# Fitting a Two-Helix Interface to a DUF1499 Domain

The target is a DUF1499 domain-containing protein from Rhodobacterales, an order of bacteria; the sequence shown may be one domain of it. The binder is a 77-residue miniprotein. The structures and binding effects described here are all computed from structure-based prediction, and none has been measured.

Target sequence: MIAGLGAGLAAAGVVAYVRLAPVDPARWHRPPPQQVHGDAGTVQGAVRDFAGVSLEQMDRIARAWPRTRPIAGSPGEGLVTYESRSAWIGFPDYTTLQAVPGGVRAHARQRFGRSDLGVNQARLDAWAAQLAGDR

Starting binder sequence: SKKEKIAKLMKQMMAEIKQALLEVGKEFLEEVEEAEEESGEPLTPDQLEELVDKLVTKLKDKIHKIQEKYKKKARNQ

In silico complex, binder last:
């Protein structure tokens, strides 16, 4: 009984930390890394170039996406960073979009944990599908 | 009905996710006790952050496996 209460309090503490830990915008609001040969395999999360779209188009998709909000920047500044949270626990992920010649470059990655289990790549793929449907 | 069966599966999935969270909480306590017993000192903030990061990694993996299990069950309805 006491051991079970301790495990429950510890679990609640971990969840509270995940949900409430302050975000430092300067850590996350940074230009996406350029995709160069050999470098993509060392990048946390997912990096993707979206050709033929504007940052304003992608900003609309990101702001409408479930549990997603901007935390820094704007389309007019050419760089925007968003926080997305998972439905249950609330694990935060950050996506930065940069206007580049010919389109938008994105970097989406998790805040906590050593792997995102493909969640950020899946989100960027879903945004690509949304862009195709919008056209 | 298929809708009632799927709703029941979602409730079962939620229960398994809650259990995974409790298992992570138990593992947290066990790893803290083991580390402090071995070193004779409380965890430093850096050691605590590493442990939390490790446990979040495990929790995400458990949740993913549970979700995949219930996706398969829902398809078999």
């Amino acid at each position: 009984m006491i051991a079970g209460l301790g495990a429950g309090l510890a679990a609640a503490g971990v969840v509270a930390y995940v949900r409430l830990a302050p975000v430092d915008p300067a850590r996350w609001h940074r230009p996406p890394p350029q995709q160069v040969h050999g470098d993509a395999g060392t990048v946390q999360g997912a990096v993707r170039d979206f050709a033929g779209v504007s940052l304003e188009q992608m900003d609309r998709i990101a702001r409408a996406w479930p549990r997603t909000r901007p935390i820094a920047g704007s389309p007019g500044e050419g760089l925007v960073t968003y926080e997305s949270r998972s439905a249950w626990i609330g694990f935060p992920d950050y996506t930065t979009l940069q206007a580049v010649p010919g389109g938008v470059r994105a970097h989406a990655r998790q805040r906590f944990g050593r792997s995102d289990l493909g969640v950020n790549q899946a989100r960027l793929d879903a945004w690509a599908a949304q862009l195709a449907g919008d056209r | 009905s298929k809708k009632e069966k799927i709703a029941k599966l979602m409730k079962q999935m939620m229960a398994e996710i809650k259990q995974a969270l409790l298992e992570v909480g138990k593992e947290f306590l066990e790893e803290v006790e083991e580390a402090e017993e071995e070193s004779g000192e409380p965890l430093t903030p850096d050691q605590l952050e590493e442990l939390v990061d490790k446990l979040v990694t495990k929790l995400k993996d458990k949740i993913h496996k549970i979700q995949e299990k219930y996706k398969k069950k829902a398809r078999n309805q």

The target site combines three surfaces. One is a helix with small and aliphatic residues (Gly6, Ala7, Gly8, Ala10, Ala11, Val14, Val15, Val18) and one aromatic, Tyr17. The second is a pair of strand residues, Phe91 and Gln110. The third is formed by loops carrying Trp88, Ile89 and the stretch from Arg111 to Leu117.

Two binder helices cover this site. In helix 1, Met14 and Ile17 lie against target Trp88, Leu21 against Ala11 and Val15, and Leu29 against Gly6 and Ala10. In helix 2, Val56, Leu59 and Lys60 meet target Phe91, Asp53 reaches Gly113, and His64 sits on Leu117.

## Gly25Val

The first step makes the substitution Gly25Val in helix 1, and predicted affinity falls. The parent stays as it was. Gly25 only grazes target Ala7, Ala10 and Ala11, and with valine the model no longer places the binder reliably. A likely reason is size: valine adds bulk where the helix runs close to small alanines.

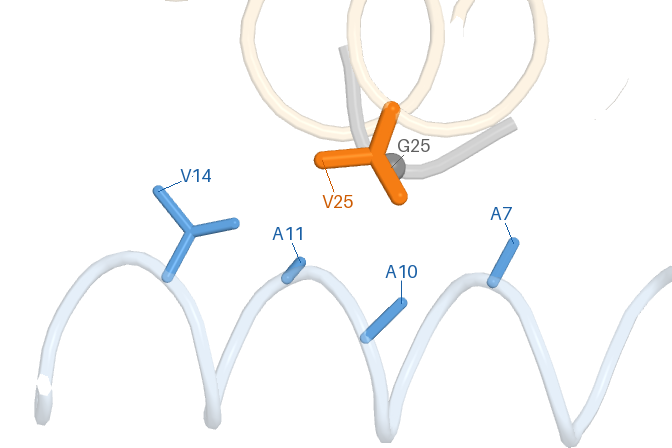
Close-up of Gly25Val near target Ala7, Ala10, Ala11 and Val14, with the old side chain gray, the new one orange and the target's residues blue. Here and below, any dashes link polar atoms that lie close in one sampled model; the discussion ignores those that don't recur across predictions.

## Ile17Lys + Lys60His

This step pairs Ile17Lys in helix 1 with Lys60His in helix 2; the double variant is predicted to bind more tightly and becomes the parent. Lys17 still lies against target Trp88, as Ile17 did. His60 keeps the contact with Phe91 and the side-chain hydrogen bond to the backbone of Phe112, and adds a hydrogen bond to Gln110 and packing on Gly113. Binder Leu21 and Ile63 now also reach Trp88. The extra polar contact at His60 may help, but the two substitutions are not separated.

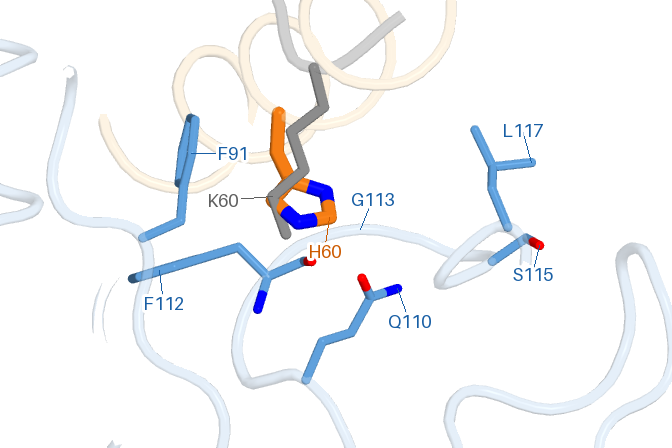
Close-up of Lys60His, with target Phe91, Gln110, Phe112 and Gly113 among the residues drawn.

## Val56Asp

Val56Asp, in helix 2, is expected to reduce affinity greatly, so the parent is retained. In the parent, Val56 packs against target Tyr17, Val18 and Phe112. The aspartate variant has no dependable modelled pose. The probable cause is a negative charge placed in a largely hydrophobic pocket, which offers it little compensation.

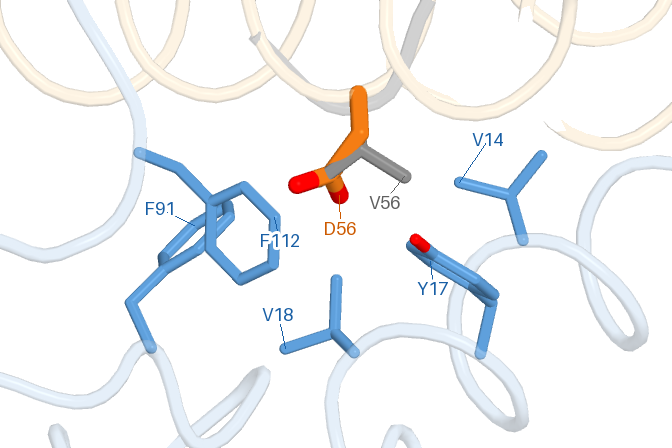
Close-up of Val56Asp, the variant laid onto the earlier design's pose, with target Val14, Tyr17, Val18, Phe91 and Phe112.

## Leu21Arg

With Leu21Arg in helix 1, predicted affinity is much lower, and the substitution is not kept. Leu21 fills a hydrophobic patch made by target Ala11, Val15 and Trp88. Once arginine replaces it, the predicted complex is too uncertain to read. A long, charged side chain probably suits this greasy patch poorly.

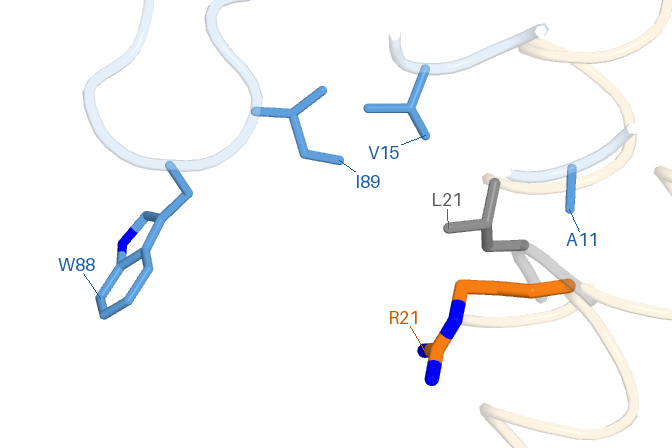
Close-up of Leu21Arg beside target Ala11, Val15, Trp88 and Ile89.

## Lys17Val + His60Asn

Here Lys17Val and His60Asn are made together, and the result is predicted to bind far more weakly; the parent is unchanged. Lys17 had covered target Trp88, while His60 had packed on Phe91 and Gly113 and hydrogen-bonded to Gln110 and the backbone of Phe112. Neither new side chain has a trustworthy placement. Asparagine lacks histidine's aromatic ring, a plausible loss beside Phe91, but the pair does not show which substitution does the harm.

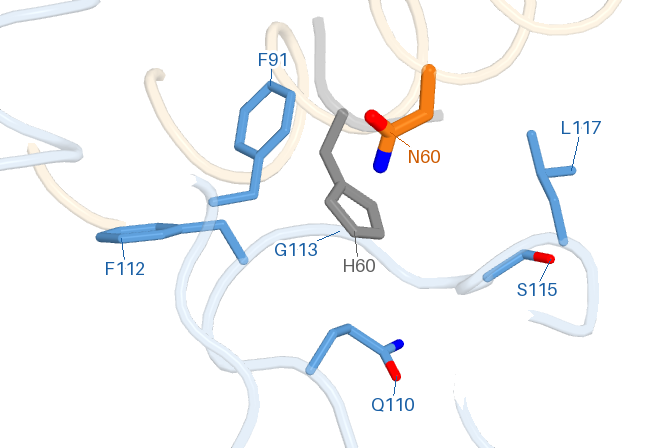
Close-up of His60Asn, with target Phe91, Gln110, Phe112 and Gly113 among the residues drawn.

## Leu21Phe + Val56Phe

This step enlarges one residue on each helix, Leu21Phe and Val56Phe. Predicted affinity drops sharply, and the parent carries on. Leu21 had met target Ala11, Val15 and Trp88; Val56 had met Tyr17, Val18 and Phe112. No credible pose remains for the double variant. Two added rings may overfill the interface, though their separate shares cannot be told from this step.

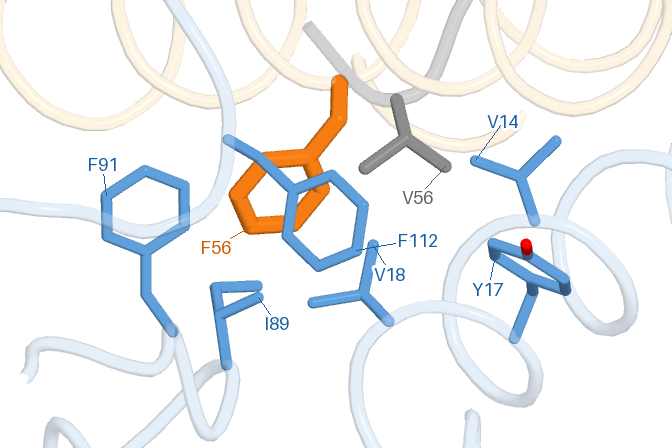
Close-up of Val56Phe, with target Tyr17, Val18, Phe91 and Phe112 among the residues drawn.

## Leu21Phe

Tried alone, Leu21Phe is still expected to reduce affinity by a large margin, and the parent stands. So phenylalanine at position 21 is harmful by itself in the predictions, whatever Val56Phe adds. It remains hydrophobic, like leucine, so polarity is not the issue. Its larger, flat ring probably fits less well against target Ala11, Val15 and Trp88, although the uncertain pose hides the detail.

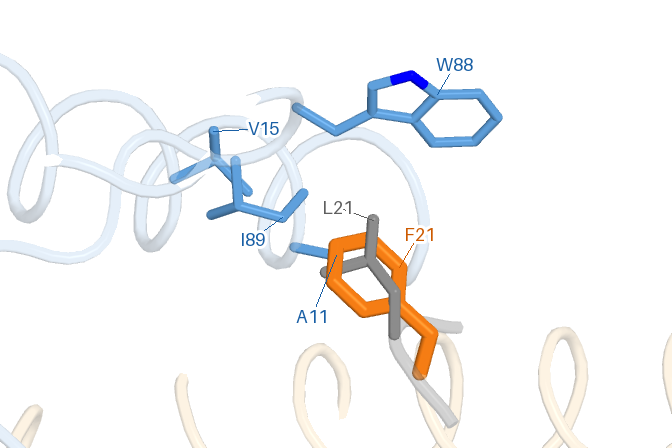
Close-up of Leu21Phe beside target Ala11, Val15, Trp88 and Ile89.

## Lys18Leu + Gly25Tyr

Lys18Leu and Gly25Tyr, both in helix 1, give a variant predicted to bind much more weakly, so neither is adopted. Lys18 had rested on target Trp88, and Gly25 had lightly touched Ala7, Ala10 and Ala11. The new pose cannot be relied on. Tyrosine is far bulkier than glycine, which makes crowding against the alanines a reasonable suspicion, but the effect of Lys18Leu is not isolated.

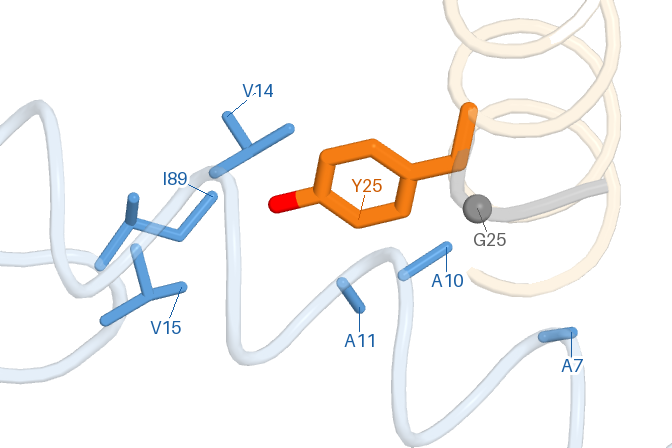
Close-up of Gly25Tyr, with target Ala7, Ala10, Ala11 and Val14 among the residues drawn.

## Leu21Ala

Leu21Ala shortens the same helix 1 side chain, and predicted affinity again falls steeply; the parent keeps leucine. Alanine is hydrophobic but small, so it probably leaves the space between target Ala11, Val15 and Trp88 underfilled. As with arginine and phenylalanine, the variant gives no firm pose in which to check this.

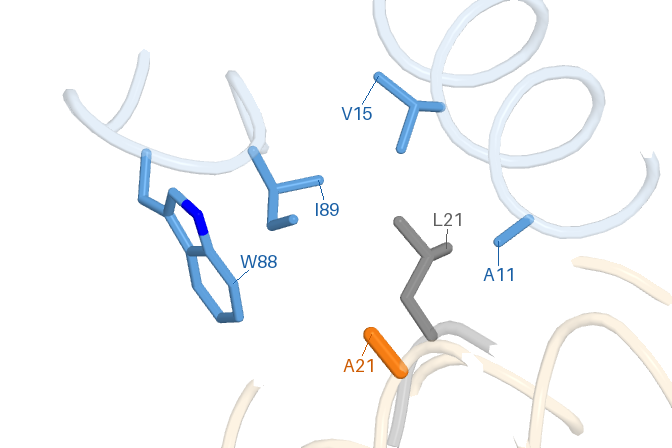
Close-up of Leu21Ala beside target Ala11, Val15, Trp88 and Ile89.

## Asp53Ser + Val56Trp

Two helix 2 substitutions, Asp53Ser and Val56Trp, together bring a large loss in predicted affinity, and the parent remains. Asp53 had made only slight contact with target Tyr17 and Phe112, whereas Val56 had packed on Tyr17, Val18 and Phe112. The modelled complex is no longer dependable. Tryptophan's bulk is a likely burden at position 56, but the loss of aspartate's charge could also contribute.

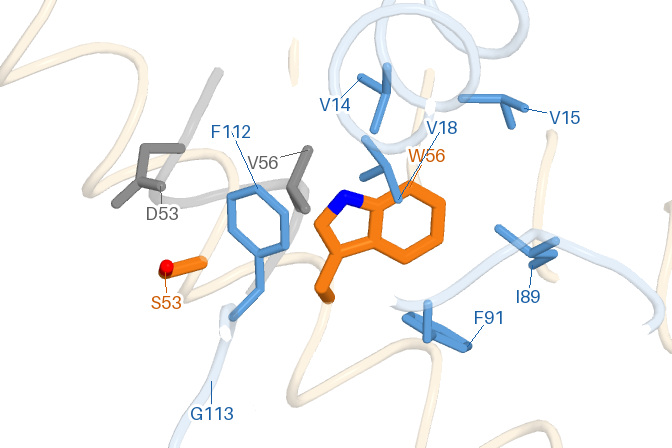
Close-up of Val56Trp and Asp53Ser, with target Val18, Phe91, Phe112 and Gly113 among the residues drawn.

## Lys65Arg

For Lys65Arg in helix 2, predicted affinity is essentially unchanged, and the parent is left alone. Lys65 grazes target Leu117, and Arg65 has no lasting contact with the target. Exchanging one positive side chain for another at the margin of the interface would be expected to matter little.

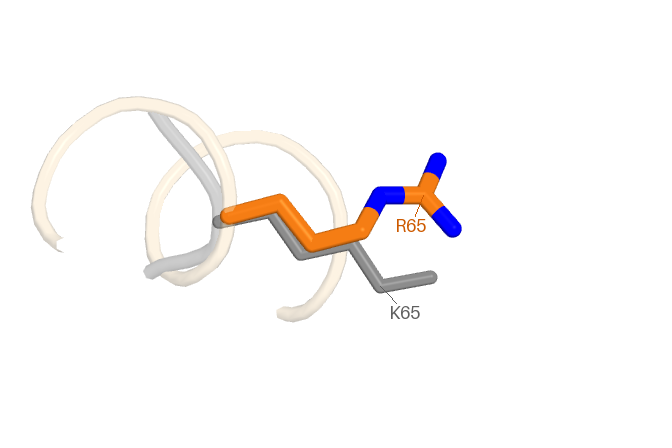
Close-up of Lys65Arg, the old binder laid onto the new pose, with no target residue close enough to be drawn.

## Val24Tyr + His60Tyr

Val24Tyr in helix 1 and His60Tyr in helix 2 are introduced together, and the variant is predicted to bind more weakly than the parent, which is kept. Tyr24 still packs on target Val14, as Val24 did. Tyr60 packs on Phe91, Gln110, Phe112 and Gly113, but His60's hydrogen bonds to Gln110 and the Phe112 backbone are gone. That loss may explain the decline, with the caveat that position 24 changed too.

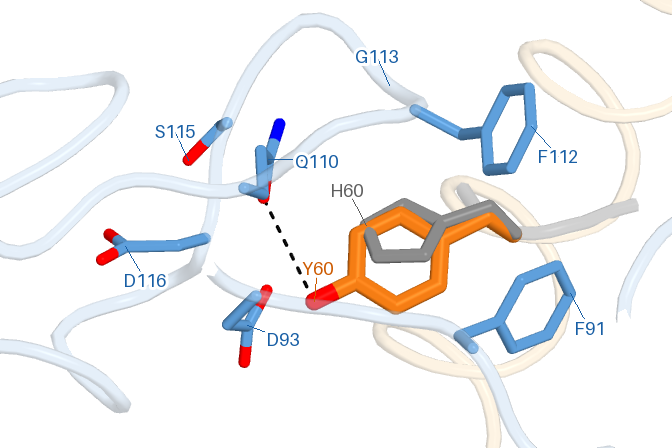
Close-up of His60Tyr, with target Phe91, Gln110, Phe112 and Gly113 among the residues drawn.

## Leu22Ala

Leu22Ala, in helix 1, lowers predicted affinity, and the parent holds. The direct change is small: Leu22 brushes target Gly8, and Ala22 brushes Ala11. Elsewhere, Glu49 gains a hydrogen bond to Tyr17 and Thr57 packs on Arg114, while Leu59 loses its contact with Phe91. These mixed shifts do not clearly account for the result.

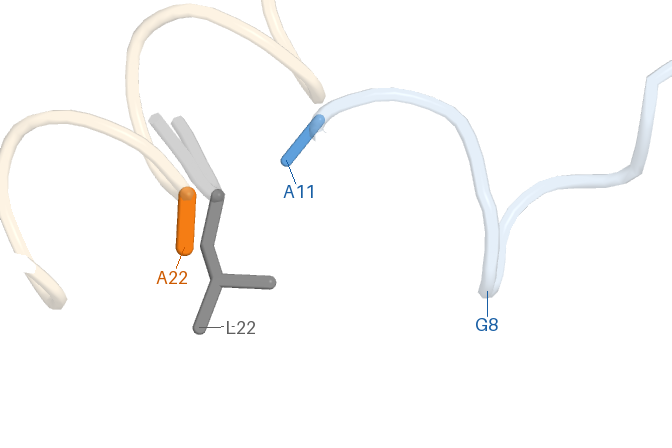
Close-up of Leu22Ala near target Gly8 and Ala11.

## Phe28Leu

Phe28Leu, also in helix 1, is expected to enhance affinity by a large margin, and Leu28 enters the parent. Phe28 had packed on target Ala10; Leu28 touches Ala10 and Val14 only lightly. The gains lie in helix 2, where Glu49 packs on Tyr17, Asp53 hydrogen-bonds to Tyr17 and Asp61 packs on Gly113. The smaller side chain may let the helices settle better on the target.

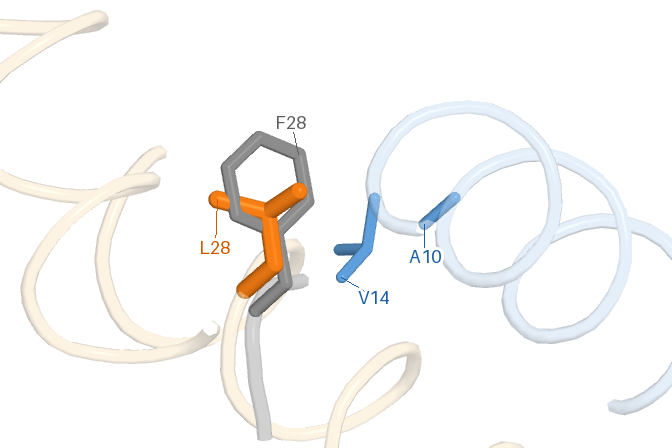
Close-up of Phe28Leu near target Ala10 and Val14.

## Lys18Val + Val56Ala

Lys18Val in helix 1 and Val56Ala in helix 2 form this pair. The variant is predicted to bind more tightly than the parent and takes its place. Val18 keeps the contact with target Trp88. Ala56 retains only Phe112, where Val56 had also reached Tyr17, Val18 and Phe91.

Around them, Leu28 packs on Ala10, Val52 packs on Val14, and Asp53 forms a salt bridge with Arg111. Asp61 loses its contacts with Gly113 and the Arg114 backbone, and Ile63 leaves Phe91. The new pairing of opposite charges may outweigh these losses, but credit cannot be divided between the two substitutions.

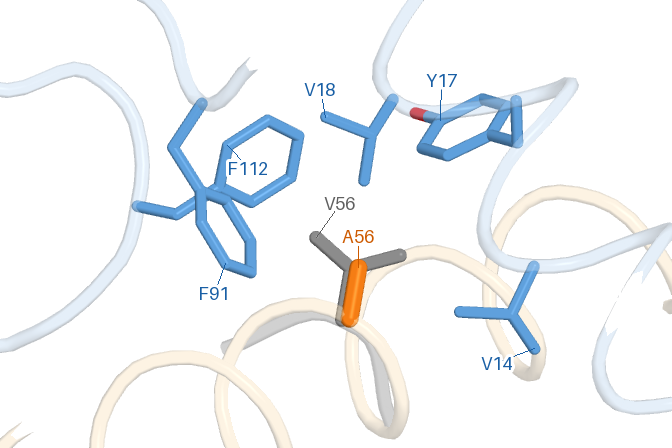
Close-up of Val56Ala, with target Val14, Tyr17, Val18, Phe91 and Phe112.

## His64Leu

With His64Leu in helix 2, predicted affinity rises, and the substitution is accepted. His64 had packed on target Leu117; Leu64 packs on both Leu117 and Asp116, and nearby His60 gains packing on Gln110. A hydrophobic side chain is a natural partner for Leu117, which probably accounts for part of the gain.

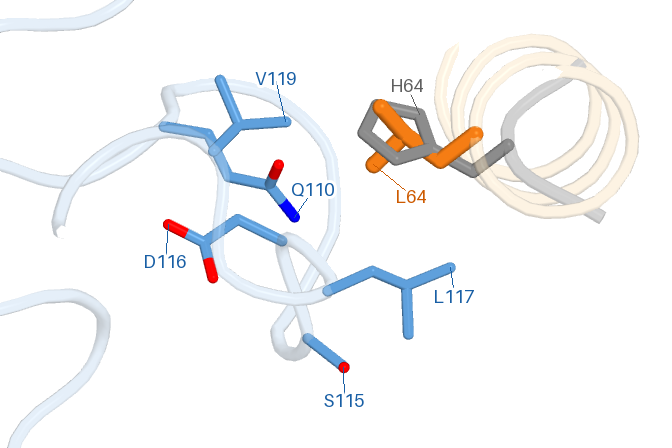
Close-up of His64Leu, with target Gln110, Asp116, Leu117 and Val119 among the residues drawn.

## The final design

This last variant is the best of the series, and it is predicted to bind far more tightly than the starting design. It carries Ile17Lys, Lys18Val, Phe28Leu, Val56Ala, Lys60His and His64Leu.

Final binder sequence: SKKEKIAKLMKQMMAEKVQALLEVGKELLEEVEEAEEESGEPLTPDQLEELVDKLATKLHDKILKIQEKYKKKARNQ

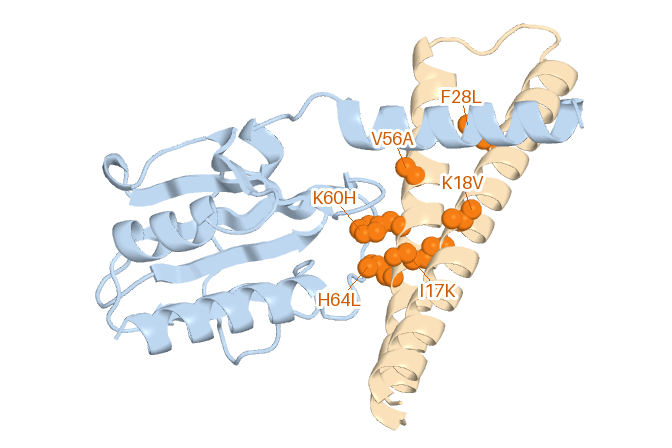
The whole final complex, target pale blue and binder pale orange, with the side chains that differ from the start shown as orange spheres.

## What this target wants from a binder

The predictions favor a closely fitted hydrophobic core on helix 1. Leu21 is its clearest requirement: arginine, phenylalanine and alanine each cause a large predicted loss on their own, so this spot between target Ala11, Val15 and Trp88 calls for a medium-sized aliphatic side chain. Leucine is also preferred to phenylalanine at position 28 and to alanine at position 22. Gly25 is best left small, since valine is unfavorable alone and tyrosine appears in a failed pair.

Target Trp88 is covered by Met14, Lys17, Val18, Leu21 and Ile63. Lysine at 17 and valine at 18 both arrived in favorable pairs, so their individual value is uncertain.

On helix 2, position 56 should avoid negative charge. Phenylalanine and tryptophan there appear only in unfavorable pairs and alanine in a favorable one, which hints that small is better. His60 suits the mixed surface of Phe91, Gln110 and Phe112, where it can both pack and hydrogen-bond; asparagine and tyrosine did worse, though always with a partner substitution. Asp53 is worth keeping for its modelled contacts with Tyr17 and Arg111, and a leucine at position 64 suits Leu117. Position 65, at the edge, appears free to vary between lysine and arginine.

Overall, the predictions favor modest aliphatic side chains against the target's small helix residues, with polar groups reserved for the strand and loop positions that can answer them. What they disfavor most clearly is charge or excess bulk in the tightly packed center.